# Reading an antibody interface on a phage tail protein, edit by edit

One arginine stands out on this target, the phage tail tape measure protein from Ligilactobacillus saerimneri: it sits in a loop, close in sequence to several lysines, and both chains of the antibody lie near it. The questions below change the antibody's side chains around that basic patch and ask what each change does. The structures and the verdicts alike are computed predictions, with no experiment behind them.

Target sequence: MDTGLRKVINSLVSAVKNIDNKNSVLGKLGIRKNEIVDANGNLKSLTDITGVLNKYTQDMNRAEKNAVLNALDYFCYLFFGKIL

Starting binder, an antibody Fv with a heavy and a light chain: VH: EVQLQESGPSLVKPSQTLSLTCSVTGDSITSDYWSWIRKFPGNKLEYMGYINFYGNTYYHPSLKSRISITRDTSKNQHYLQLSSVTTEDTATYYCANGDFDYWGEGTLVTVSA VL: DIVLTQSPATLSVTPGDSVSLSCRASQSVLDDLHWYQQKSHESPRLLIKYASQLESGIPSRFSGSGSGTDFTLSINSVETEDFGMYFCQQSFATPLTFGGGTKLEIK

Backbone model:
Amino acid sequence: MDTGLRKVINSLVSAVKNIDNKNSVLGKLGIRKNEIVDANGNLKSLTDITGVLNKYTQDMNRAEKNAVLNALDYFCYLFFGKIL
Amino acid sequence: EVQLQESGPSLVKPSQTLSLTCSVTGDSITSDYWSWIRKFPGNKLEYMGYINFYGNTYYHPSLKSRISITRDTSKNQHYLQLSSVTTEDTATYYCANGDFDYWGEGTLVTVSA
Amino acid sequence: DIVLTQSPATLSVTPGDSVSLSCRASQSVLDDLHWYQQKSHESPRLLIKYASQLESGIPSRFSGSGSGTDFTLSINSVETEDFGMYFCQQSFATPLTFGGGTKLEIK
Repeated sequence: MDTGLRKVINSLVSAVKNIDNKNSVLGKLGIRKNEIVDANGNLKSLTDITGVLNKYTQDMNRAEKNAVLNALDYFCYLFFGKIL
Repeated sequence: EVQLQESGPSLVKPSQTLSLTCSVTGDSITSDYWSWIRKFPGNKLEYMGYINFYGNTYYHPSLKSRISITRDTSKNQHYLQLSSVTTEDTATYYCANGDFDYWGEGTLVTVSA
Repeated sequence: DIVLTQSPATLSVTPGDSVSLSCRASQSVLDDLHWYQQKSHESPRLLIKYASQLESGIPSRFSGSGSGTDFTLSINSVETEDFGMYFCQQSFATPLTFGGGTKLEIK
């Protein structure tokens, strides 16, 4: 596992812990916990989570969207996904 | 203290659009979510949808074709529009914040010919 | 949609009794289950958030427990002001859903 992917996974785990805080990154988006974790609380695949983030950010202006992606370290994932 | 107040017509005819306003005082509407909930005769509560911190909306799937939630940050208000109403849309309509710890007083809307 | 089933539908008690209200989810909602009180002609009032966290300003005779699919609201020594409707609500999945309610009434 490369450093960029690990960093994104760690950021998502941290973000899920804070989703109940409405002022957190995921809290402000209104994402429901079941879209990011399964019924056992395990993180869903990055592909699924990327789809959820696109759904909740598609109408944002560029600055807002970049702020969300940066807070989740998603630029590292998107960069590596572009290579793949 | 945050306070919410619903306003709008109490009687709407079938096929018309129900339009309600939620006025918020004590905090900026950009600092929270804003939800619409309705309570039918018989005490059934239905979550209708919300508008988030960024102005993006989520709607209950059964209402998605008929509902619109918008906001006006300069007036500190958010709005519900429900089109093509029927008598089954008769309910008390509430606005609330994202954590549901602040609720408006509710407004009864009757849909009747 | 996650269905929340509340039981009993009606609970008749005398002030001073201790009671428990049940909410059962059709699938796990982890701890994302909240409890509300609604008295006649009033708006819902949040009592318990995230299964067991007492909301600020709510009397300590109210408590919540459970996780996953089975949740309980307990009222230790019911007071006359506690009579009314009680609803559970889940915030785990969209759409957010409410239970059908339990009516707490004087015997």

Residues are numbered sequentially along each chain, not by an antibody scheme. The arginine is target Arg32, with target Lys22, Lys28 and Lys33 nearby. The incumbent is the best design so far, and it begins as the starting binder.

## CDR-H1, CDR-H2 and CDR-L3 over the basic patch

Q: Heavy-chain Asp32 in CDR-H1 packs against target Lys22 and forms a salt bridge with it, while light-chain Ala93 in CDR-L3 packs against target Asn34. How do heavy-chain Asp32Asn and light-chain Ala93Gly, made together, look for binding?

A: Poor; binding is predicted to deteriorate, and the incumbent stays. The model settles on no reliable placement, so new contacts cannot be read. Asparagine has no charge to offer Lys22, which may matter, but the two edits cannot be separated.

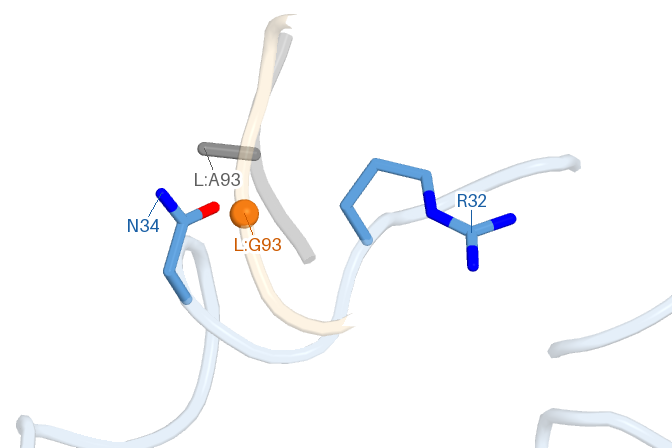
Close-up of light-chain Ala93Gly with target Arg32 and Asn34, the old side chain in gray, the new one in orange and the target in blue. Only one of the repeated predictions is pictured each time, with dashes for its possible hydrogen bonds; a bond that most other predictions lack is treated as absent in the text.

Q: Heavy-chain Tyr54 in CDR-H2 lies against target Lys28, Leu29, Met60 and Glu64. Does the heavy-chain Tyr54His variant gain or lose affinity for the target compared with the incumbent?

A: It loses affinity by a large margin, according to the prediction, and is set aside. Again the modelled pose is too uncertain to show what histidine touches. Its smaller, more polar ring probably covers this mixed patch less well than tyrosine.

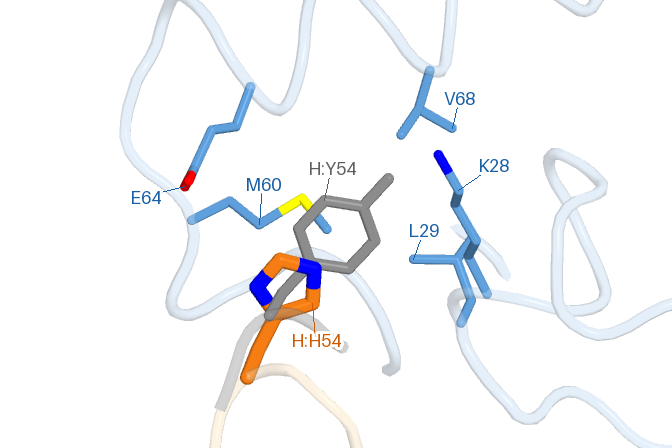
Close-up of heavy-chain Tyr54His with target Lys28, Leu29, Met60, Glu64 and Val68.

Q: Light-chain Thr94 in CDR-L3 packs against target Arg32. How does light-chain Thr94Asp change binding to the target?

A: It is predicted to boost binding, and it becomes the incumbent. Asp94 still packs against Arg32 and adds a salt bridge, while heavy-chain Tyr50 and Asn52 lose their packing on target Gly30 and Leu29. The likely reason is simple: a negative side chain now meets a positive one.

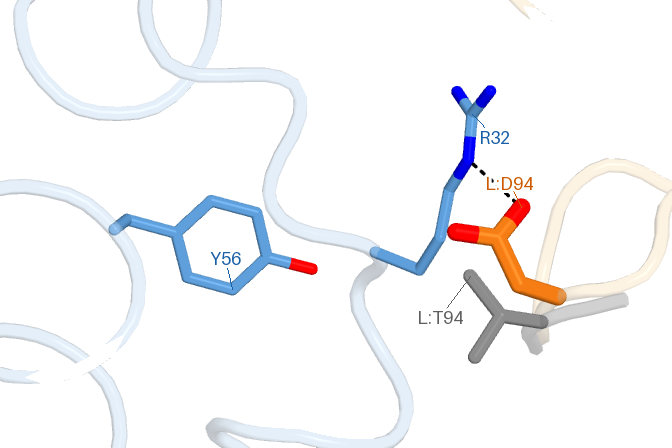
Close-up of light-chain Thr94Asp with target Arg32 and Tyr56.

Q: Heavy-chain Phe53 in CDR-H2 packs on target Lys22 and Lys28. Does heavy-chain Phe53Arg improve, impair or maintain binding?

A: It likely impairs binding, so the incumbent stays. Arg53 packs on Lys28 and hydrogen-bonds to its backbone, but no longer packs on Lys22, and heavy-chain Tyr33 gives up a hydrogen bond to Arg32. A positive side chain placed near two lysines probably meets repulsion.

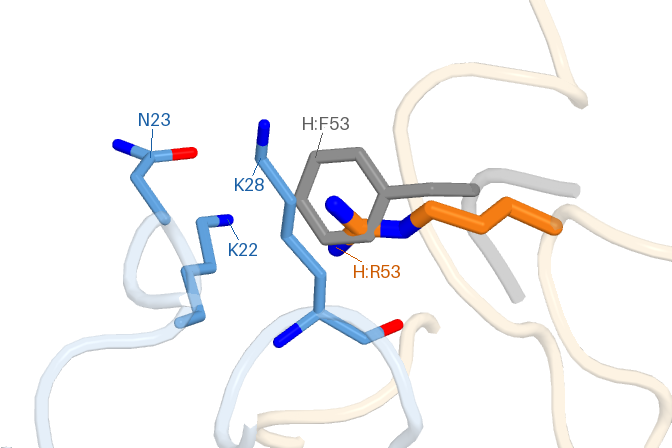
Close-up of heavy-chain Phe53Arg with target Lys22, Asn23 and Lys28.

## CDR-H2 from position 50 to position 56

Q: Heavy-chain Tyr50, at the start of CDR-H2, hydrogen-bonds to the backbone of target Gly30. Is heavy-chain Tyr50Gln a help, a hindrance or neither for binding the target?

A: A help, by prediction, and the edit is carried forward. Gln50 hydrogen-bonds to Arg32 instead, while heavy-chain Tyr33 loses its own hydrogen bond to that residue. A neutral, polar side chain seems to suit an arginine that already has Asp94 as its charged partner.

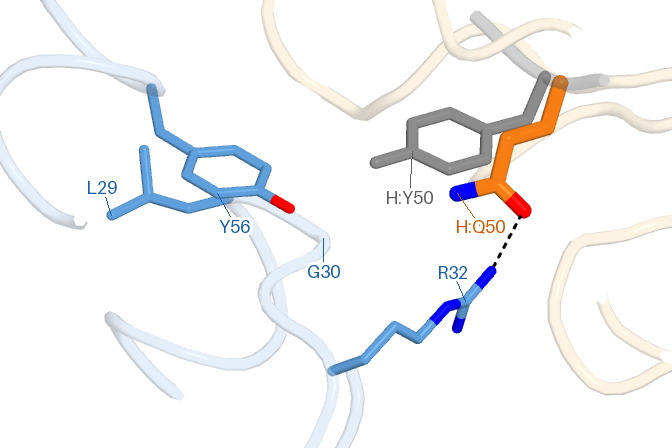
Close-up of heavy-chain Tyr50Gln with target Leu29, Gly30, Arg32 and Tyr56.

Q: Heavy-chain Asn56, late in CDR-H2, makes only slight contact with target Tyr56, Asp59 and Met60. If we swap in heavy-chain Asn56Lys, does the binder hold onto the target any differently?

A: Not really; the predicted hold is about the same, and the incumbent stays. Lys56 packs on Tyr56 and forms a salt bridge with Asp59, and heavy-chain Tyr58 now packs on Tyr56 too. Heavy-chain Phe53, however, loses its packing on Lys22, which may offset the gain.

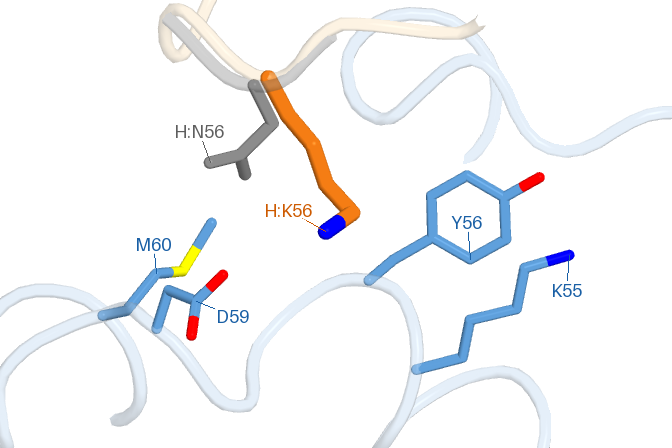
Close-up of heavy-chain Asn56Lys with target Lys55, Tyr56, Asp59 and Met60.

Q: The same lightly engaged heavy-chain Asn56 can also take a greasy side chain. How does heavy-chain Asn56Met look for binding?

A: Unremarkable, with predicted binding about unchanged; the incumbent stays. Met56 packs on target Tyr56, yet this added contact brings no predicted benefit, and the contacts do not say why.

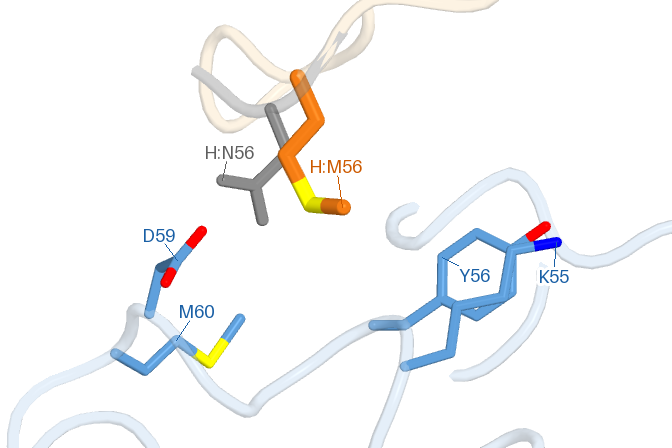
Close-up of heavy-chain Asn56Met with target Lys55, Tyr56, Asp59 and Met60.

## CDR-H1 position 33 and its neighbors

Q: Heavy-chain Tyr33 in CDR-H1 packs on target Gly27, Lys28 and Gly30 and hydrogen-bonds to their backbone; light-chain Tyr50 in CDR-L2 packs on target Asp20. Does the variant with heavy-chain Tyr33Leu and light-chain Tyr50His gain or lose affinity compared with the incumbent?

A: It is predicted to gain affinity, and both edits are carried forward. Leu33 touches its surroundings only lightly, and His50 still packs on Asp20. Elsewhere, heavy-chain Tyr47 gains a hydrogen bond to Arg32, Phe53 a backbone-to-backbone one with Lys28, and Tyr54 packing on Glu64, while heavy-chain Asp99 loses a salt bridge with Lys22. These gains may outweigh what Tyr33 gives up, but neither edit can be credited alone.

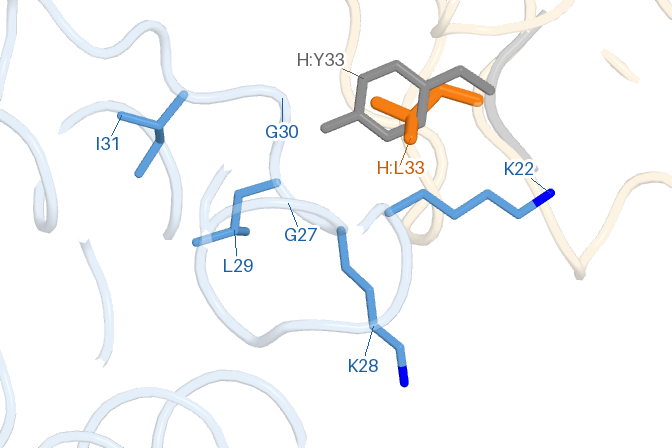
Close-up of heavy-chain Tyr33Leu with target Lys22, Gly27, Lys28, Leu29, Gly30 and Ile31.

Q: Heavy-chain Gln50 hydrogen-bonds to target Arg32. How does heavy-chain Gln50Asp change binding to the target?

A: It is expected to erode binding, and the incumbent stays. Asp50 does form a salt bridge with Arg32, but heavy-chain Asn56 loses its hydrogen bond to the backbone of target Tyr56. Since light-chain Asp94 already pairs with Arg32, a second acid probably adds little.

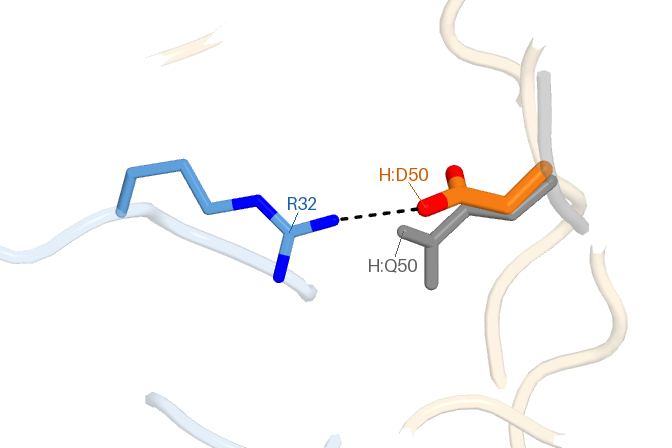
Close-up of heavy-chain Gln50Asp with target Arg32.

Q: Heavy-chain Leu33 lightly touches target Lys22, Gly27, Lys28, Leu29 and Gly30. Does heavy-chain Leu33Glu improve, impair or maintain binding?

A: It likely impairs binding, and the edit is dropped. Glu33 makes only faint contact with Gly27 and Lys28 and finds no salt bridge. Light-chain Ser28 and Leu30 gain contacts around target Ala39 to Gly41, but heavy-chain Asp32 no longer packs on Lys22, Asn52 no longer packs on Leu29, and Tyr47 loses its hydrogen bond to Arg32. A charge without a partner is probably a poor fit here.

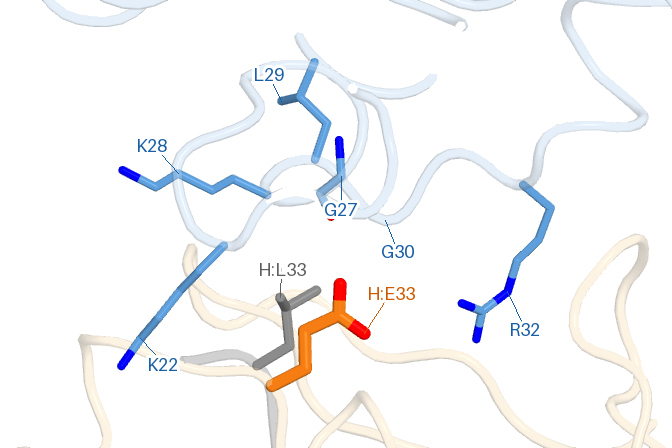
Close-up of heavy-chain Leu33Glu with target Lys22, Gly27, Lys28, Leu29, Gly30 and Arg32.

Q: Heavy-chain Asn52 in CDR-H2 packs on target Leu29 and hydrogen-bonds to its backbone, and light-chain Ala93 packs on target Asn34. Are heavy-chain Asn52Ser and light-chain Ala93Tyr together a help, a hindrance or neither?

A: A hindrance, and a large one by prediction; the incumbent stays. Ser52 keeps the packing but not the hydrogen bond, and Tyr93 still packs on Asn34. On the light chain, Asp31 loses a salt bridge with Lys33 and Phe92 a backbone hydrogen bond to it. The shorter serine and the much bulkier tyrosine may both contribute, and this design cannot divide the blame.

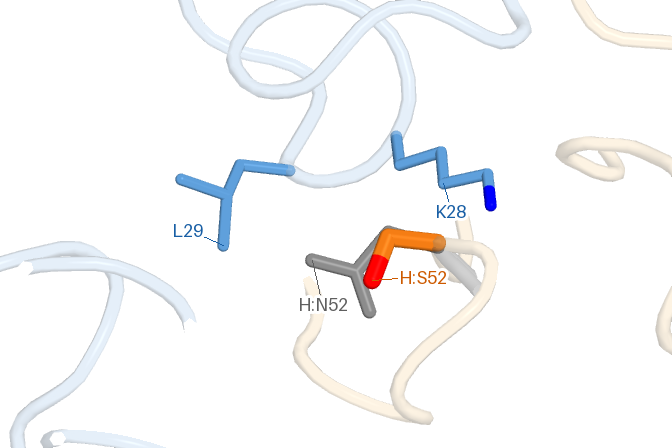
Close-up of heavy-chain Asn52Ser with target Lys28 and Leu29.

## CDR-L3 facing Arg32, with CDR-H3 and CDR-L1

Q: Heavy-chain Gln50 hydrogen-bonds to target Arg32, and light-chain Asp94 packs on it and forms a salt bridge. If we swap in heavy-chain Gln50Tyr and light-chain Asp94Thr, restoring both original residues, does the binder hold on any differently?

A: Yes, it is predicted to lose hold badly, and the incumbent stays. Tyr50 turns to Gly30, packing there and hydrogen-bonding to the backbone of Leu29 and Gly30, while Thr94 merely packs on Arg32. Heavy-chain Tyr47 also loses its hydrogen bond to Arg32. The likely cost is an arginine stripped of its polar and charged partners, though the two edits act together.

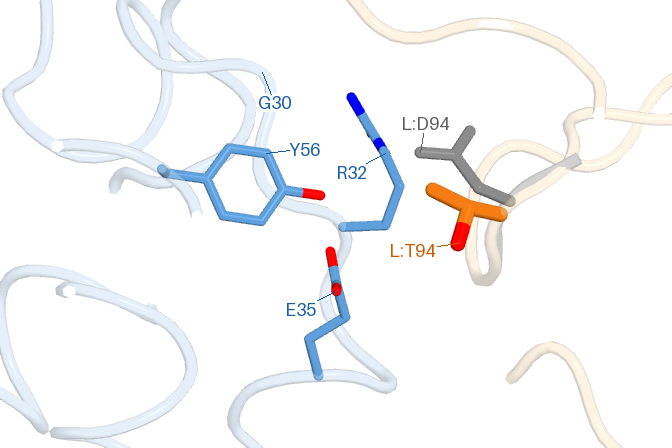
Close-up of light-chain Asp94Thr with target Gly30, Arg32, Glu35 and Tyr56.

Q: Heavy-chain Asp99 in CDR-H3 barely reaches target Asp20, and light-chain Leu30 in CDR-L1 only brushes target Lys33 and the stretch from Val37 to Gly41. How do heavy-chain Asp99Ala and light-chain Leu30Pro look for binding?

A: Unremarkable, with predicted binding about the same, so the incumbent stays. Ala99 has no steady contact with the target, and Pro30 grazes only Ala39. Both original side chains have little contact to lose, which probably explains the result.

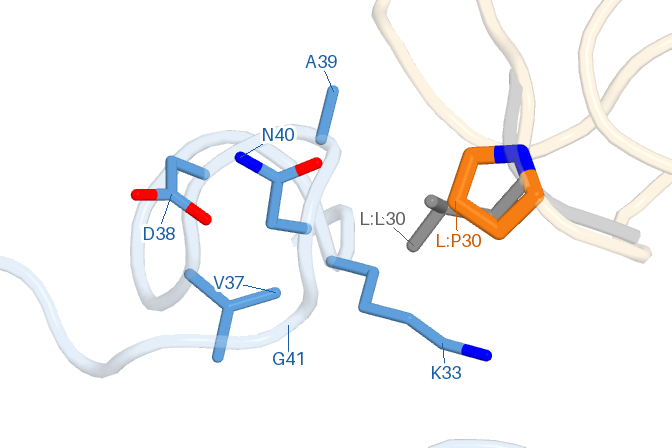
Close-up of light-chain Leu30Pro with target Lys33, Val37, Asp38, Ala39, Asn40 and Gly41.

Q: Light-chain Asp94 packs on target Arg32 and pairs with its charge. Does the light-chain Asp94Gln variant, with nothing else altered, gain or lose affinity compared with the incumbent?

A: It is predicted to lose affinity, and Asp94 stays. Gln94 packs on Arg32 and Glu35 but has no charge for a salt bridge, the likely reason for the loss. Heavy-chain Gln50 shifts its hydrogen bond from Arg32 to the backbone of Gly30, and Tyr47 loses its own to Arg32.

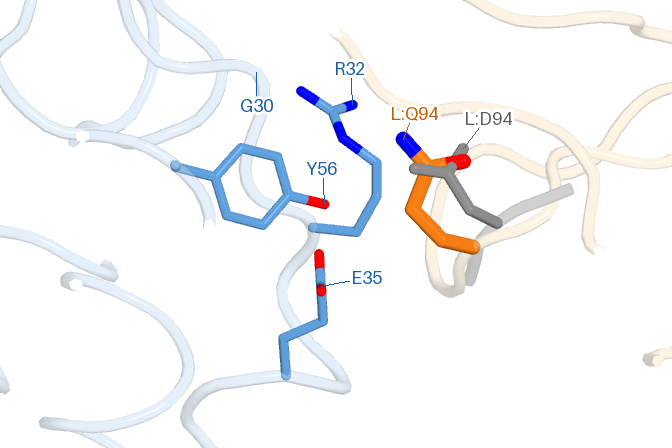
Close-up of light-chain Asp94Gln with target Gly30, Arg32, Glu35 and Tyr56.

## Tyr54, and the light chain around Lys33

Q: Heavy-chain Tyr54 packs on target Lys28, Leu29, Met60 and Glu64, and light-chain Ala93 on target Asn34. How do heavy-chain Tyr54Trp and light-chain Ala93Val change binding?

A: Together they are predicted to erode it, and the incumbent stays. Trp54 and Val93 keep the contacts of the residues they replace, but heavy-chain Tyr47 loses its hydrogen bond to Arg32 and Phe53 its packing on Lys22. Added bulk may disturb the neighbors, though which edit is responsible remains open.

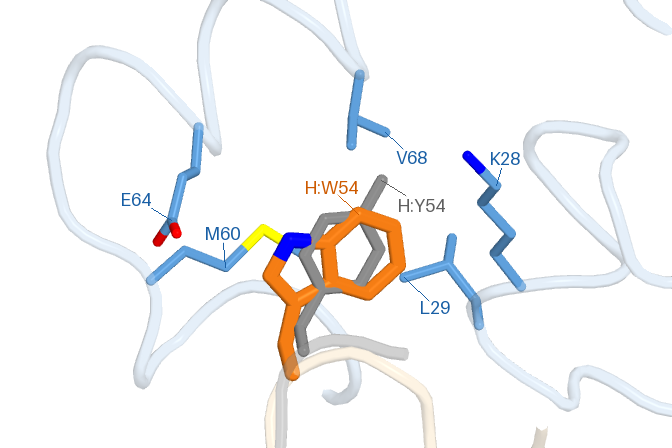
Close-up of heavy-chain Tyr54Trp with target Lys28, Leu29, Met60, Glu64 and Val68.

Q: Light-chain Asp32 in CDR-L1 packs on target Lys33 and forms a salt bridge with it, despite sitting near the like-charged target Asp20. Light-chain Phe92 in CDR-L3 packs on target Lys33 and Asn34 and bonds to them backbone to backbone. Do light-chain Asp32Phe and Phe92Leu improve, impair or maintain binding?

A: They likely impair it severely, and the incumbent stays. Phe32 packs on Ile19 and Lys33, and Leu92 keeps every contact of Phe92. But Lys33 loses its salt bridges with both Asp32 and light-chain Asp31, a plausible cause, although the edits are not tested apart.

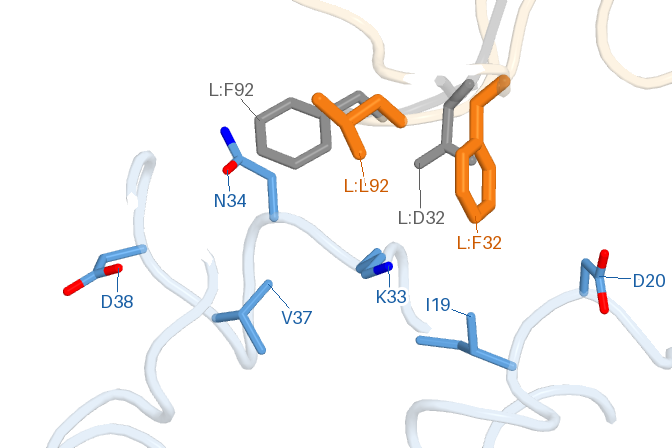
Close-up of light-chain Phe92Leu and Asp32Phe with target Ile19, Asp20, Lys33, Asn34, Val37 and Asp38.

## The best design and what this target wants

Q: Which design ends up as the overall best?

A: It is the one carrying heavy-chain Tyr33Leu and Tyr50Gln with light-chain Tyr50His and Thr94Asp. It is predicted to bind far better than the starting binder, through a confidently modelled interface.

Best design: VH: EVQLQESGPSLVKPSQTLSLTCSVTGDSITSDLWSWIRKFPGNKLEYMGQINFYGNTYYHPSLKSRISITRDTSKNQHYLQLSSVTTEDTATYYCANGDFDYWGEGTLVTVSA VL: DIVLTQSPATLSVTPGDSVSLSCRASQSVLDDLHWYQQKSHESPRLLIKHASQLESGIPSRFSGSGSGTDFTLSINSVETEDFGMYFCQQSFADPLTFGGGTKLEIK

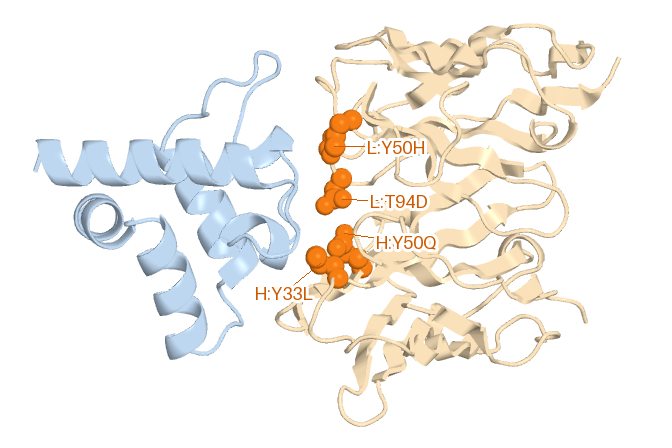
The whole final complex, with the target in pale blue, the binder in pale orange and the side chains that differ from the start as orange spheres.

Q: What does this target want from a binder?

A: The predictions favor acids matched to its basic residues. The clearest case is light-chain position 94, where aspartate facing Arg32 outranks both threonine and glutamine. Light-chain Asp31 and Asp32 near Lys33, and heavy-chain Asp32 near Lys22, look useful too, but their evidence comes from paired edits.

More charge is not always better. At heavy-chain position 50, neutral glutamine is favored over aspartate, even though aspartate reaches Arg32, and glutamate at position 33 does worse than leucine.

Heavy-chain positions 53 and 54 favor aromatic side chains: phenylalanine over arginine beside the lysines, and tyrosine over histidine against Leu29 and Met60. Tryptophan at 54 is less certain, having been tried only alongside another edit. Asparagine at heavy-chain 52 and a small alanine at light-chain 93 also seem worth keeping, with the same caution.

Heavy-chain position 56 appears tolerant, as do heavy-chain 99 and light-chain 30, the last two judged only together. What the predictions advise against is positive charge near Lys22 and Lys28, an acid with no partner, and any change that leaves Arg32 without its aspartate.